# Design review: a nanobody against EthD

The target is ethyl tert-butyl ether degradation protein EthD from Microbacteriaceae: MNAGVPTGEVIIAFLNAVEGKEDEFNQWYTEQHLPEVVRLDGILAARRYALPAALRGHLPYSYATIYEIEGSAAEAMQRIHTAEYESHSDALDVSSMLMSPFEPFGVAVLPR

The starting binder is a nanobody (VHH): QVQLQESGGGLVQAGGSLRLSCAASGTIDYIFATGWYRQAPGKEREFVAAIIVNGSTLYADSVKGRFTISRDNAKNTVYLQMNSLKPEDTAVYYCAVSLVLTFNERLFAYWGQGTQVTVSS

Modelled complex:
């Protein structure tokens, strides 16, 4: 087992907040939404990333999330989007959202 | 390997309604977004409406309030209800699907053959 290195499929999401709602988006997504998502079957972990402030506006996304999956990432993506959540927010800009499954390509490469 | 079949096009008077259908077959478990696009003669293809698997929708400004996109998962079919039709809506309407969760047209991999909608004044 490679601690801290994913060995299965992943989901990579690219996200923006609705203009003017970034604090609301980040608070909801981190504190309420992702805790519900990681309790779904097949979701091993989720980690958020933000585009460094100096780069914002130069790429079409300001945030990313990597989900570590057990089993099929396509099936996990279906569960993420069909689950009933307790928390909701309209601060996520759905119109620019991109989520895609990825499969392992080769073996993990570790430093020695 | 997704096949798409549009239906429901035709001739209608201005102010009338039509309902388009897009039936999907093949490896449909990977369809995360379905969109409608249209192309009038001499014009570029333009976005009309899209729906993703969680039910979220997006509409072009020119159709908002008049058109409604919806999905029937049991039939693997997406509908476009078109009300208050105008001559400017005359076009070939195409459905398309993405195998990733997106509204970005460039990532829509499979396209139907199109269905003609003609709105007479």
């Amino acid at each position: 087992m490679n601690a801290g290195v994913p060995t299965g499929e992943v989901i990579i999401a690219f996200l923006n907040a609705v203009e003017g709602k970034e604090d609301e988006f980040n608070q909801w997504y981190t504190e309420q939404h992702l805790p519900e998502v990681v309790r779904l079957d097949g979701i091993l972990a989720a980690r958020r990333y933000a585009l460094p402030a100096a780069l914002r506006g130069h790429l079409p996304y300001s945030y990313a999330t990597i989900y570590e999956i057990e089993g099929s990432a396509a099936e996990a993506m279906q569960r993420i989007h069909t689950a009933e959540y307790e928390s909701h927010s309209d601060a996520l800009d759905v119109s620019s959202m991109l989520m895609s499954p990825f499969e392992p390509f080769g073996v993990a490469v570790l430093p020695r | 390997q997704v096949q798409l079949q549009e239906s429901g096009g035709g001739l209608v008077q201005a102010g009338g309604s039509l309902r388009l259908s897009c039936a999907a077959s093949g490896t449909i478990d990977y369809i995360f977004a379905t969109g409608w696009y249209r192309q009038a003669p001499g014009k570029e293809r333009e976005f009309v409406a899209a729906i993703i698997v969680n039910g979220s929708t997006l509409y072009a400004d020119s159709v908002k309030g008049r058109f409604t996109i919806s999905r029937d998962n049991a039939k693997n079919t997406v509908y476009l209800q078109m009300n208050s039709l105008k001559p400017e809506d005359t076009a070939v309407y195409y459905c398309a699907v993405s195998l990733v969760l997106t509204f970005n047209e460039r990532l829509f991999a499979y396209w139907g053959q199109g269905t003609q909608v003609t709105v007479s004044s």

The site spans a helical stretch of the target from A74 to T82, a smaller helical patch at V94 and S95, the loop residue M97, and a strand from L98 to S100. In the starting binder, Y30 and F32 of CDR1 and V53 and N54 of CDR2 lie along the helical stretch. L58 of CDR2 and F103 of CDR3 meet the smaller patch, while V100, L101 and L107 of CDR3 cover the strand.

Residues are numbered sequentially along each chain, without an antibody numbering scheme. All structures here are predicted, and every verdict on binding is computed from them rather than measured. Each round tests a mutation on the working design, the best sequence up to that point.

## Contacts from the three CDRs

Round 1 makes L58F in CDR2, and the modelled interaction gets weaker. Leucine rests against target S95, whereas the phenylalanine variant cannot be placed reliably on the target. The ring may be too bulky here, though no dependable structure confirms this.

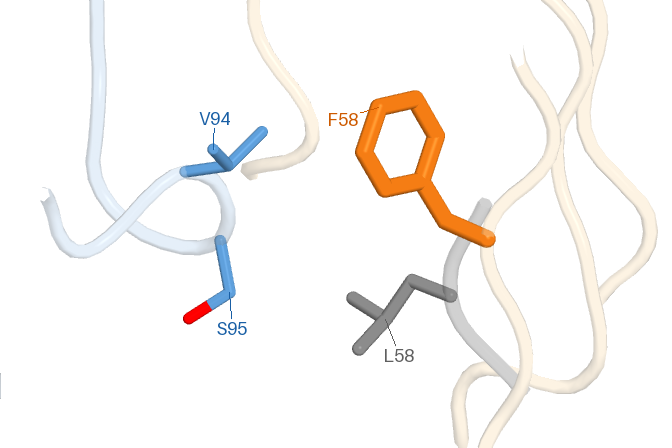
L58F beside target V94 and S95, with the old side chain in gray, the new one in orange and target residues in blue. Only one of the repeated predictions is pictured each time, with dashes for its possible hydrogen bonds; the description keeps to bonds found in a majority of the models.

F32T, in round 2, underperforms in silico by a wide margin. The CDR1 phenylalanine lies against target A74, M77 and Q78, and with threonine the complex becomes uncertain. A short, polar side chain probably cannot cover that much helical surface.

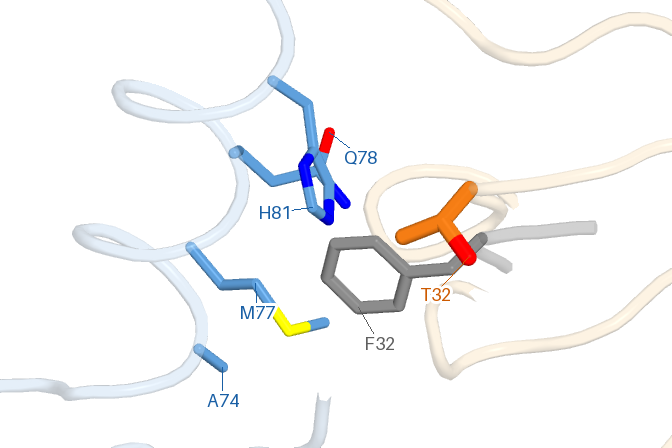
F32T with target A74, M77, Q78 and H81.

With L101E in round 3, the modelled interface deteriorates sharply. This CDR3 leucine touches target H81, M97 and M99, and its backbone hydrogen bonds to that of M99. Glutamate yields no trustworthy arrangement, plausibly because burying a charge against methionines is costly.

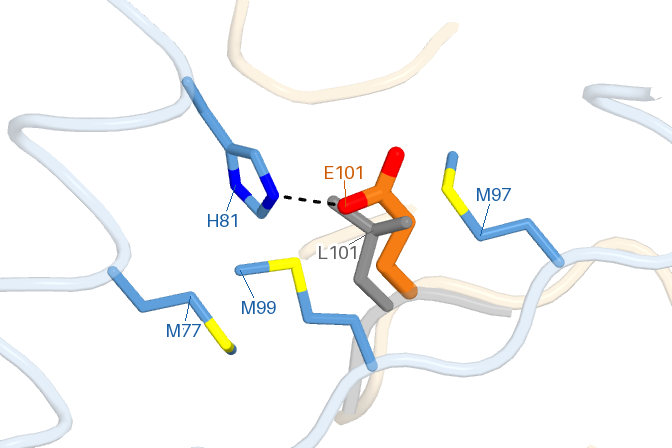
L101E among target M77, H81, M97 and M99.

## CDR2 at target V94 and S95

Round 4 introduces S56Y, and the modelled interface improves. Serine only grazes target V94, while tyrosine settles against it. The ring likely bridges a gap and gives the valine a nonpolar partner. S56Y joins the working design.

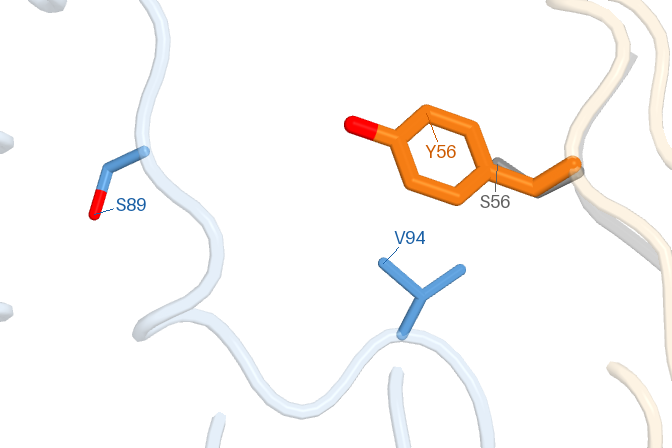
S56Y near target S89 and V94.

In round 5, L58K underperforms the working design in silico. The leucine's contact with target S95 disappears, and lysine finds no lasting partner. Taken with L58F, this suggests that a compact aliphatic side chain fits here better than a ring or a long, charged chain.

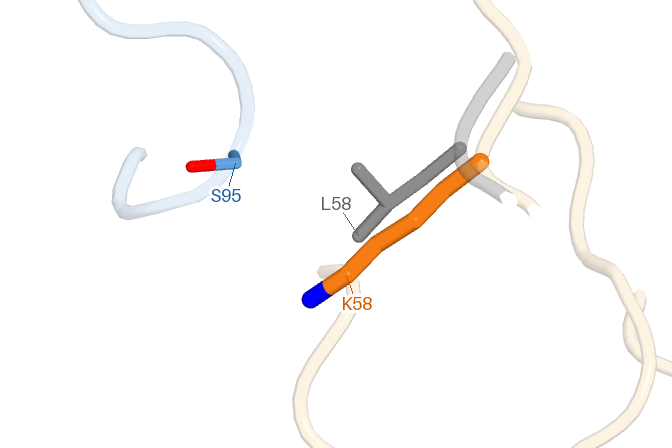
L58K alongside target S95.

## CDR3 at the target strand

Round 6 tests L101P, and the modelled interaction gets much weaker. The leucine's contacts with target H81, M97 and M99 give way to an unreliable placement of the binder. Proline restricts the backbone and lacks an amide hydrogen, either of which could disturb pairing with the strand.

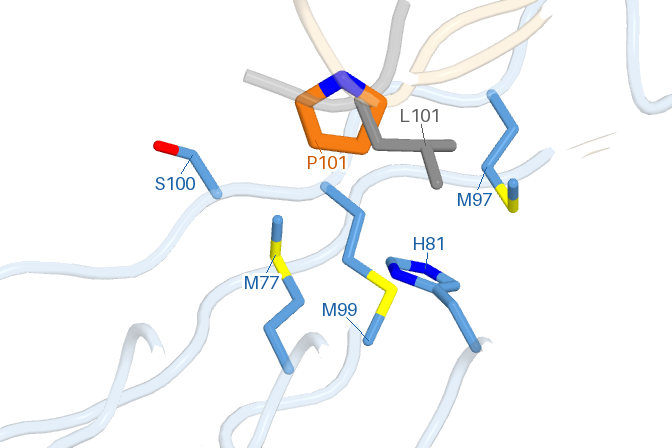
L101P with target M77, H81, M97, M99 and S100.

L101G follows in round 7 and underperforms heavily in silico. Glycine keeps the backbone hydrogen bond to target M99 and also bonds to L98, but the leucine's side-chain packing is gone. Binder F32 shifts too, leaving target M77 and Q78 for H81 and M97, perhaps toward the vacated space. Backbone pairing alone appears unable to replace the leucine's hydrophobic bulk.

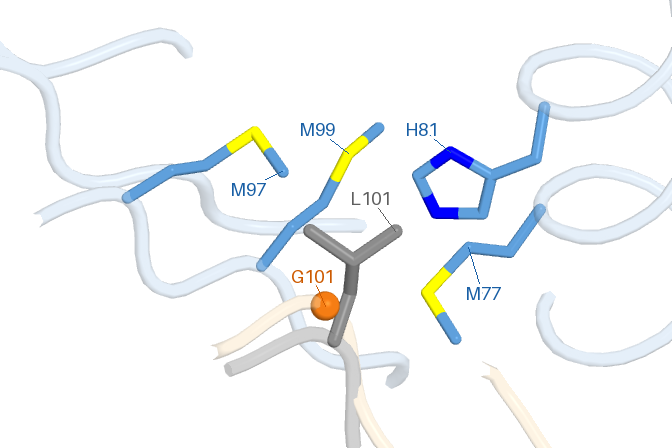
L101G beside target M77, H81, M97 and M99.

## The two helical patches

The modelled interface deteriorates greatly with F32V in round 8. Where phenylalanine spans target A74, M77 and Q78, valine gives no dependable complex. Valine resembles threonine in shape but is nonpolar, so threonine's hydroxyl is unlikely to be the whole explanation for round 2. Both residues lack the ring's reach.

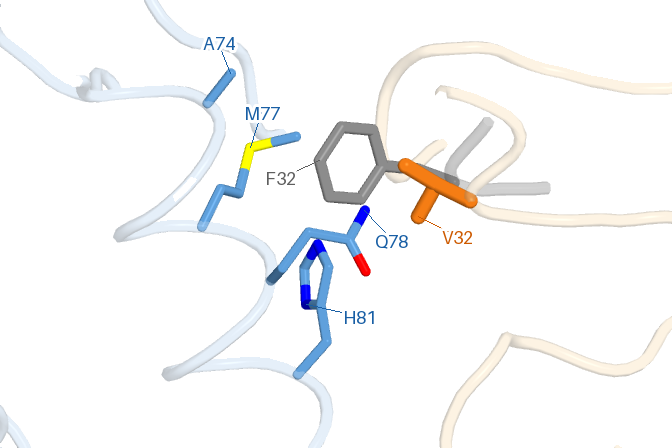
F32V facing target A74, M77, Q78 and H81.

Round 9 brings Y56M, which makes the modelled interaction far weaker. Methionine touches target V94 just as tyrosine does, so the contacts do not explain the loss. A flexible chain may be a poor substitute for a rigid, flat ring.

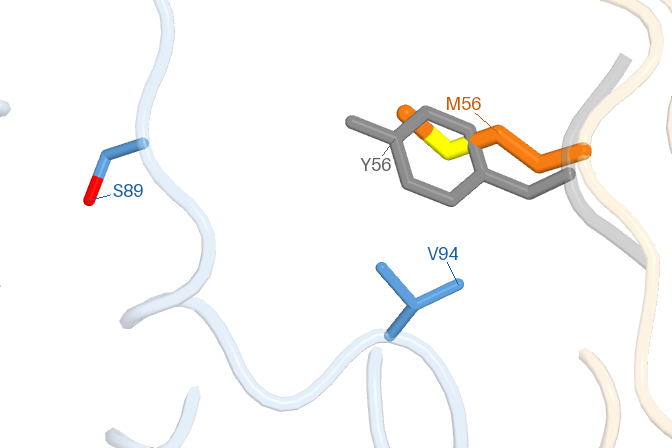
Y56M next to target S89 and V94.

Y56R, in round 10, substantially underperforms in silico. Contact with target V94 again survives, leaving the cause unclear. Arginine is flexible and brings a charge near a hydrophobic residue, and either property could contribute.

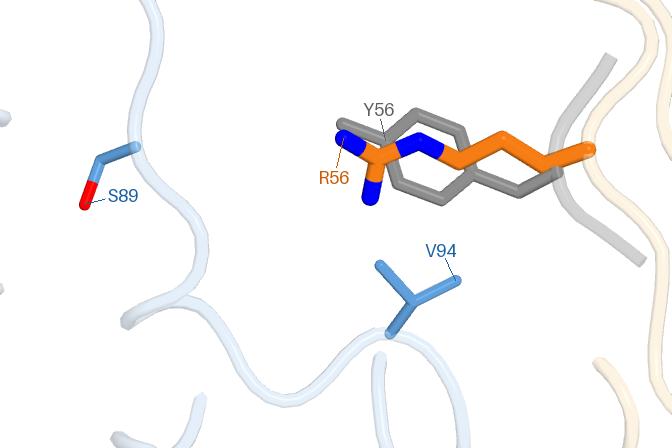
Y56R with target S89 and V94.

In round 11 the mutation is Y56W, and the modelled interface deteriorates markedly. Tryptophan retains target V94 and extends to L92 and M97, so a wider footprint does not guarantee a better prediction. The variants at this position point to something specific about tyrosine, possibly its size or its hydroxyl. Y56 stays in the working design.

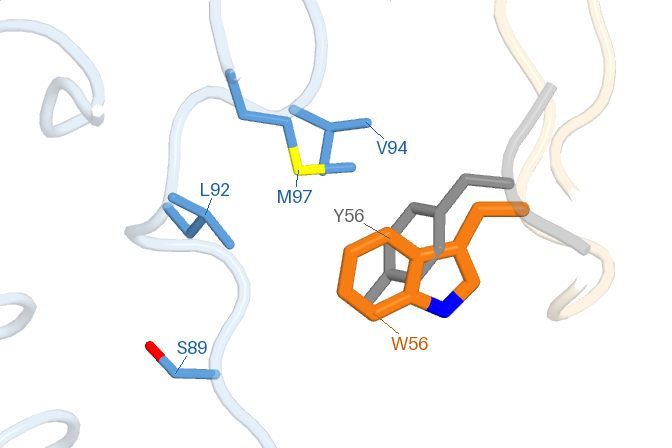
Y56W among target S89, L92, V94 and M97.

Round 12 tries F32H, and the modelled interaction becomes much weaker. The packing against target A74, M77 and Q78 has no reliably predicted counterpart. Histidine is aromatic but smaller and more polar than phenylalanine, which suggests that a flat ring alone is insufficient.

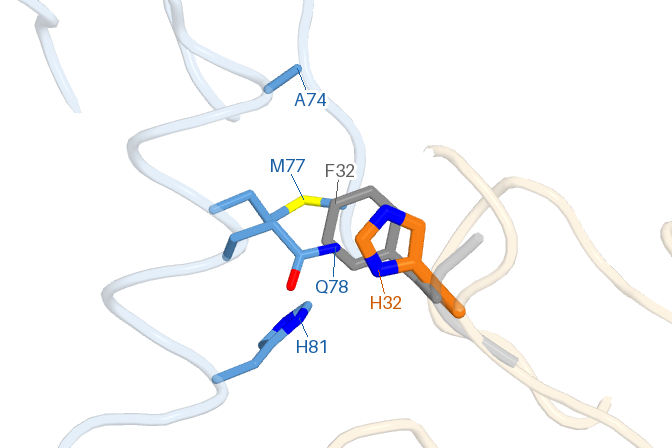
F32H near target A74, M77, Q78 and H81.

## CDR1 and CDR2 around target Q78 and H81

N54S, in round 13, outperforms the working design in silico by a wide margin. Both asparagine and serine touch target H81, but with serine the neighbouring binder residue V53 also reaches target Q78. The smaller side chain may let CDR2 sit more snugly against the helix. The working design now carries N54S+S56Y.

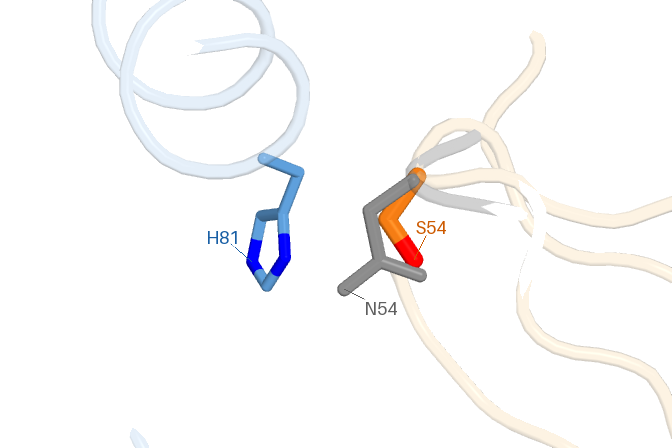
N54S beside target H81.

With F32G in round 14, the modelled interface deteriorates severely. Glycine removes the side chain that covers target A74, M77 and Q78, and the binder's position becomes uncertain. Lost packing is the simplest reading, and added backbone flexibility may compound it.

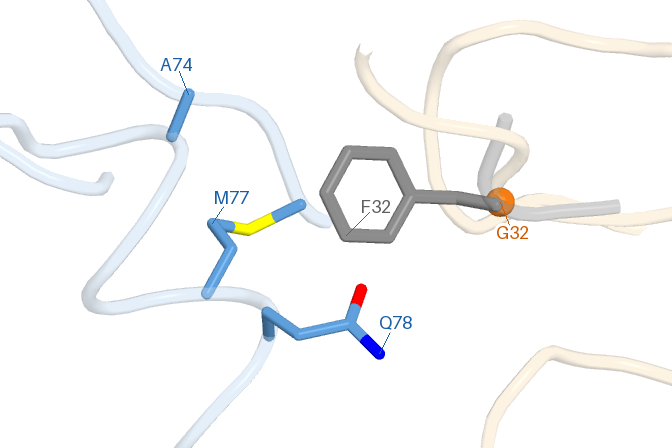
F32G with target A74, M77 and Q78.

Round 15 makes F32N, which greatly underperforms in silico. Asparagine forms a hydrogen bond to target Q78 but gives up the ring's packing across A74, M77 and Q78. The polar contact apparently does not make up for the lost nonpolar cover.

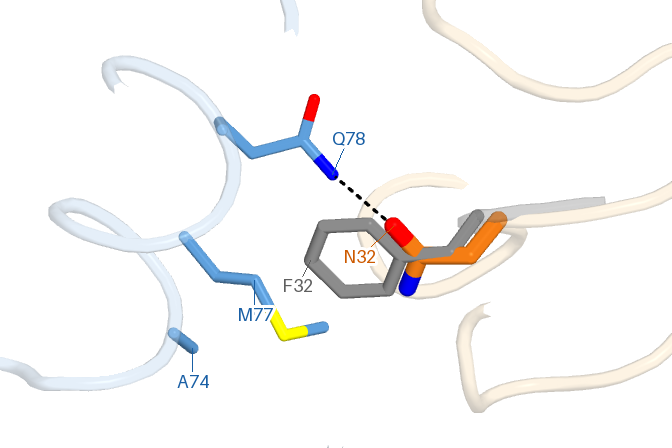
F32N opposite target A74, M77 and Q78.

After S54T in round 16, the modelled interaction is far weaker. Threonine still touches target H81, and binder D29 gains a backbone hydrogen bond to target Q78. However, binder V53 loses Q78, and binder F32 loses target A74. The extra methyl group seems to shift how both loops sit, consistent with serine also being favored over the larger asparagine.

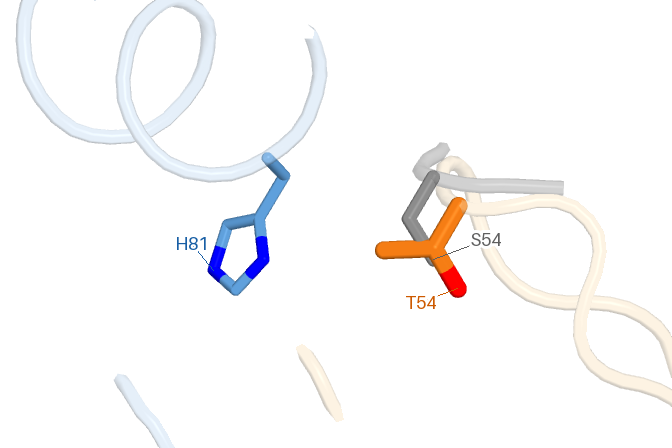
S54T alongside target H81.

Round 17 tests D29N in CDR1, and the modelled interface is essentially unchanged. Neither residue holds a persistent contact with the target, which probably explains why removing the charge matters so little. The working design keeps D29.

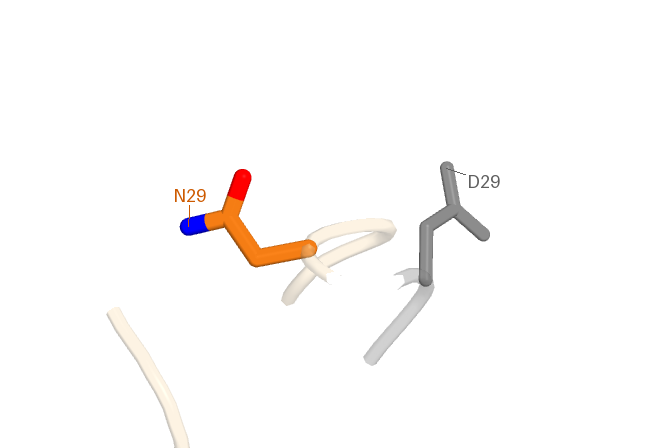
D29N, with no target residue near enough to be drawn.

V53L, in round 18, underperforms in silico. Valine lies against target Q78 and H81, while leucine keeps Q78 but trades H81 for T82. Binder F32 also loses target A74. The longer side chain may nudge the binder out of its position on the helix, and the mutation is not retained.

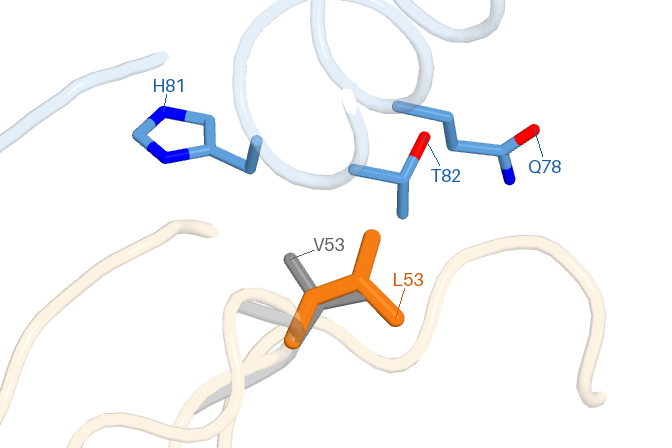
V53L with target Q78, H81 and T82.

## The whole interface

The best design overall carries N54S+S56Y: QVQLQESGGGLVQAGGSLRLSCAASGTIDYIFATGWYRQAPGKEREFVAAIIVSGYTLYADSVKGRFTISRDNAKNTVYLQMNSLKPEDTAVYYCAVSLVLTFNERLFAYWGQGTQVTVSS

It far outperforms the starting nanobody in silico, and its interface is predicted with confidence. Both mutations lie in CDR2, and each improves the modelled interface in a round of its own.

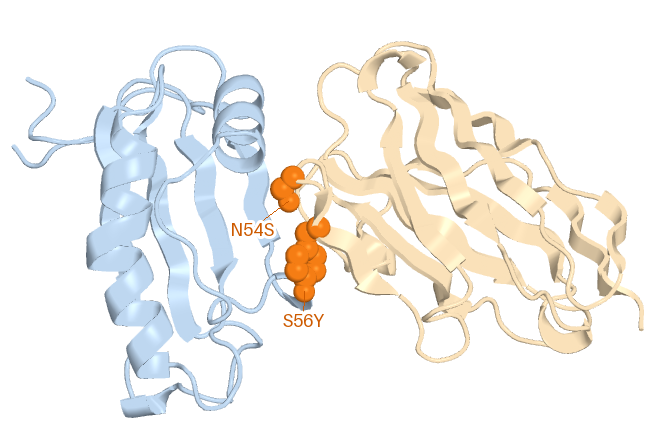
The final complex, with the target in pale blue, the binder in pale orange and the side chains changed by N54S+S56Y as orange spheres.

The predictions favor a binder built around two hydrophobic anchors. F32 covers target A74, M77 and Q78, while L101 packs against target H81, M97 and M99 and pairs its backbone with the strand. Every replacement tried at either position makes the modelled interaction much weaker, even when a new hydrogen bond appears. Around these anchors, binder Y30 meets target A74 and E75, V100 and L107 lie on the strand, and F103 meets target V94 and S95. These supporting positions are never mutated, so their preferences remain unknown.

In CDR2, the predictions favor closely matched sizes: valine at 53 against target Q78 and H81, a small serine at 54 beside H81, tyrosine at 56 on V94, and leucine at 58 on S95. They are indifferent between aspartate and asparagine at binder position 29. They argue against smaller or more polar residues at 32, glutamate, proline or glycine at 101, extra bulk at 53 or 54, phenylalanine or lysine at 58, and exchanging the tyrosine at 56 for a flexible chain or a larger ring.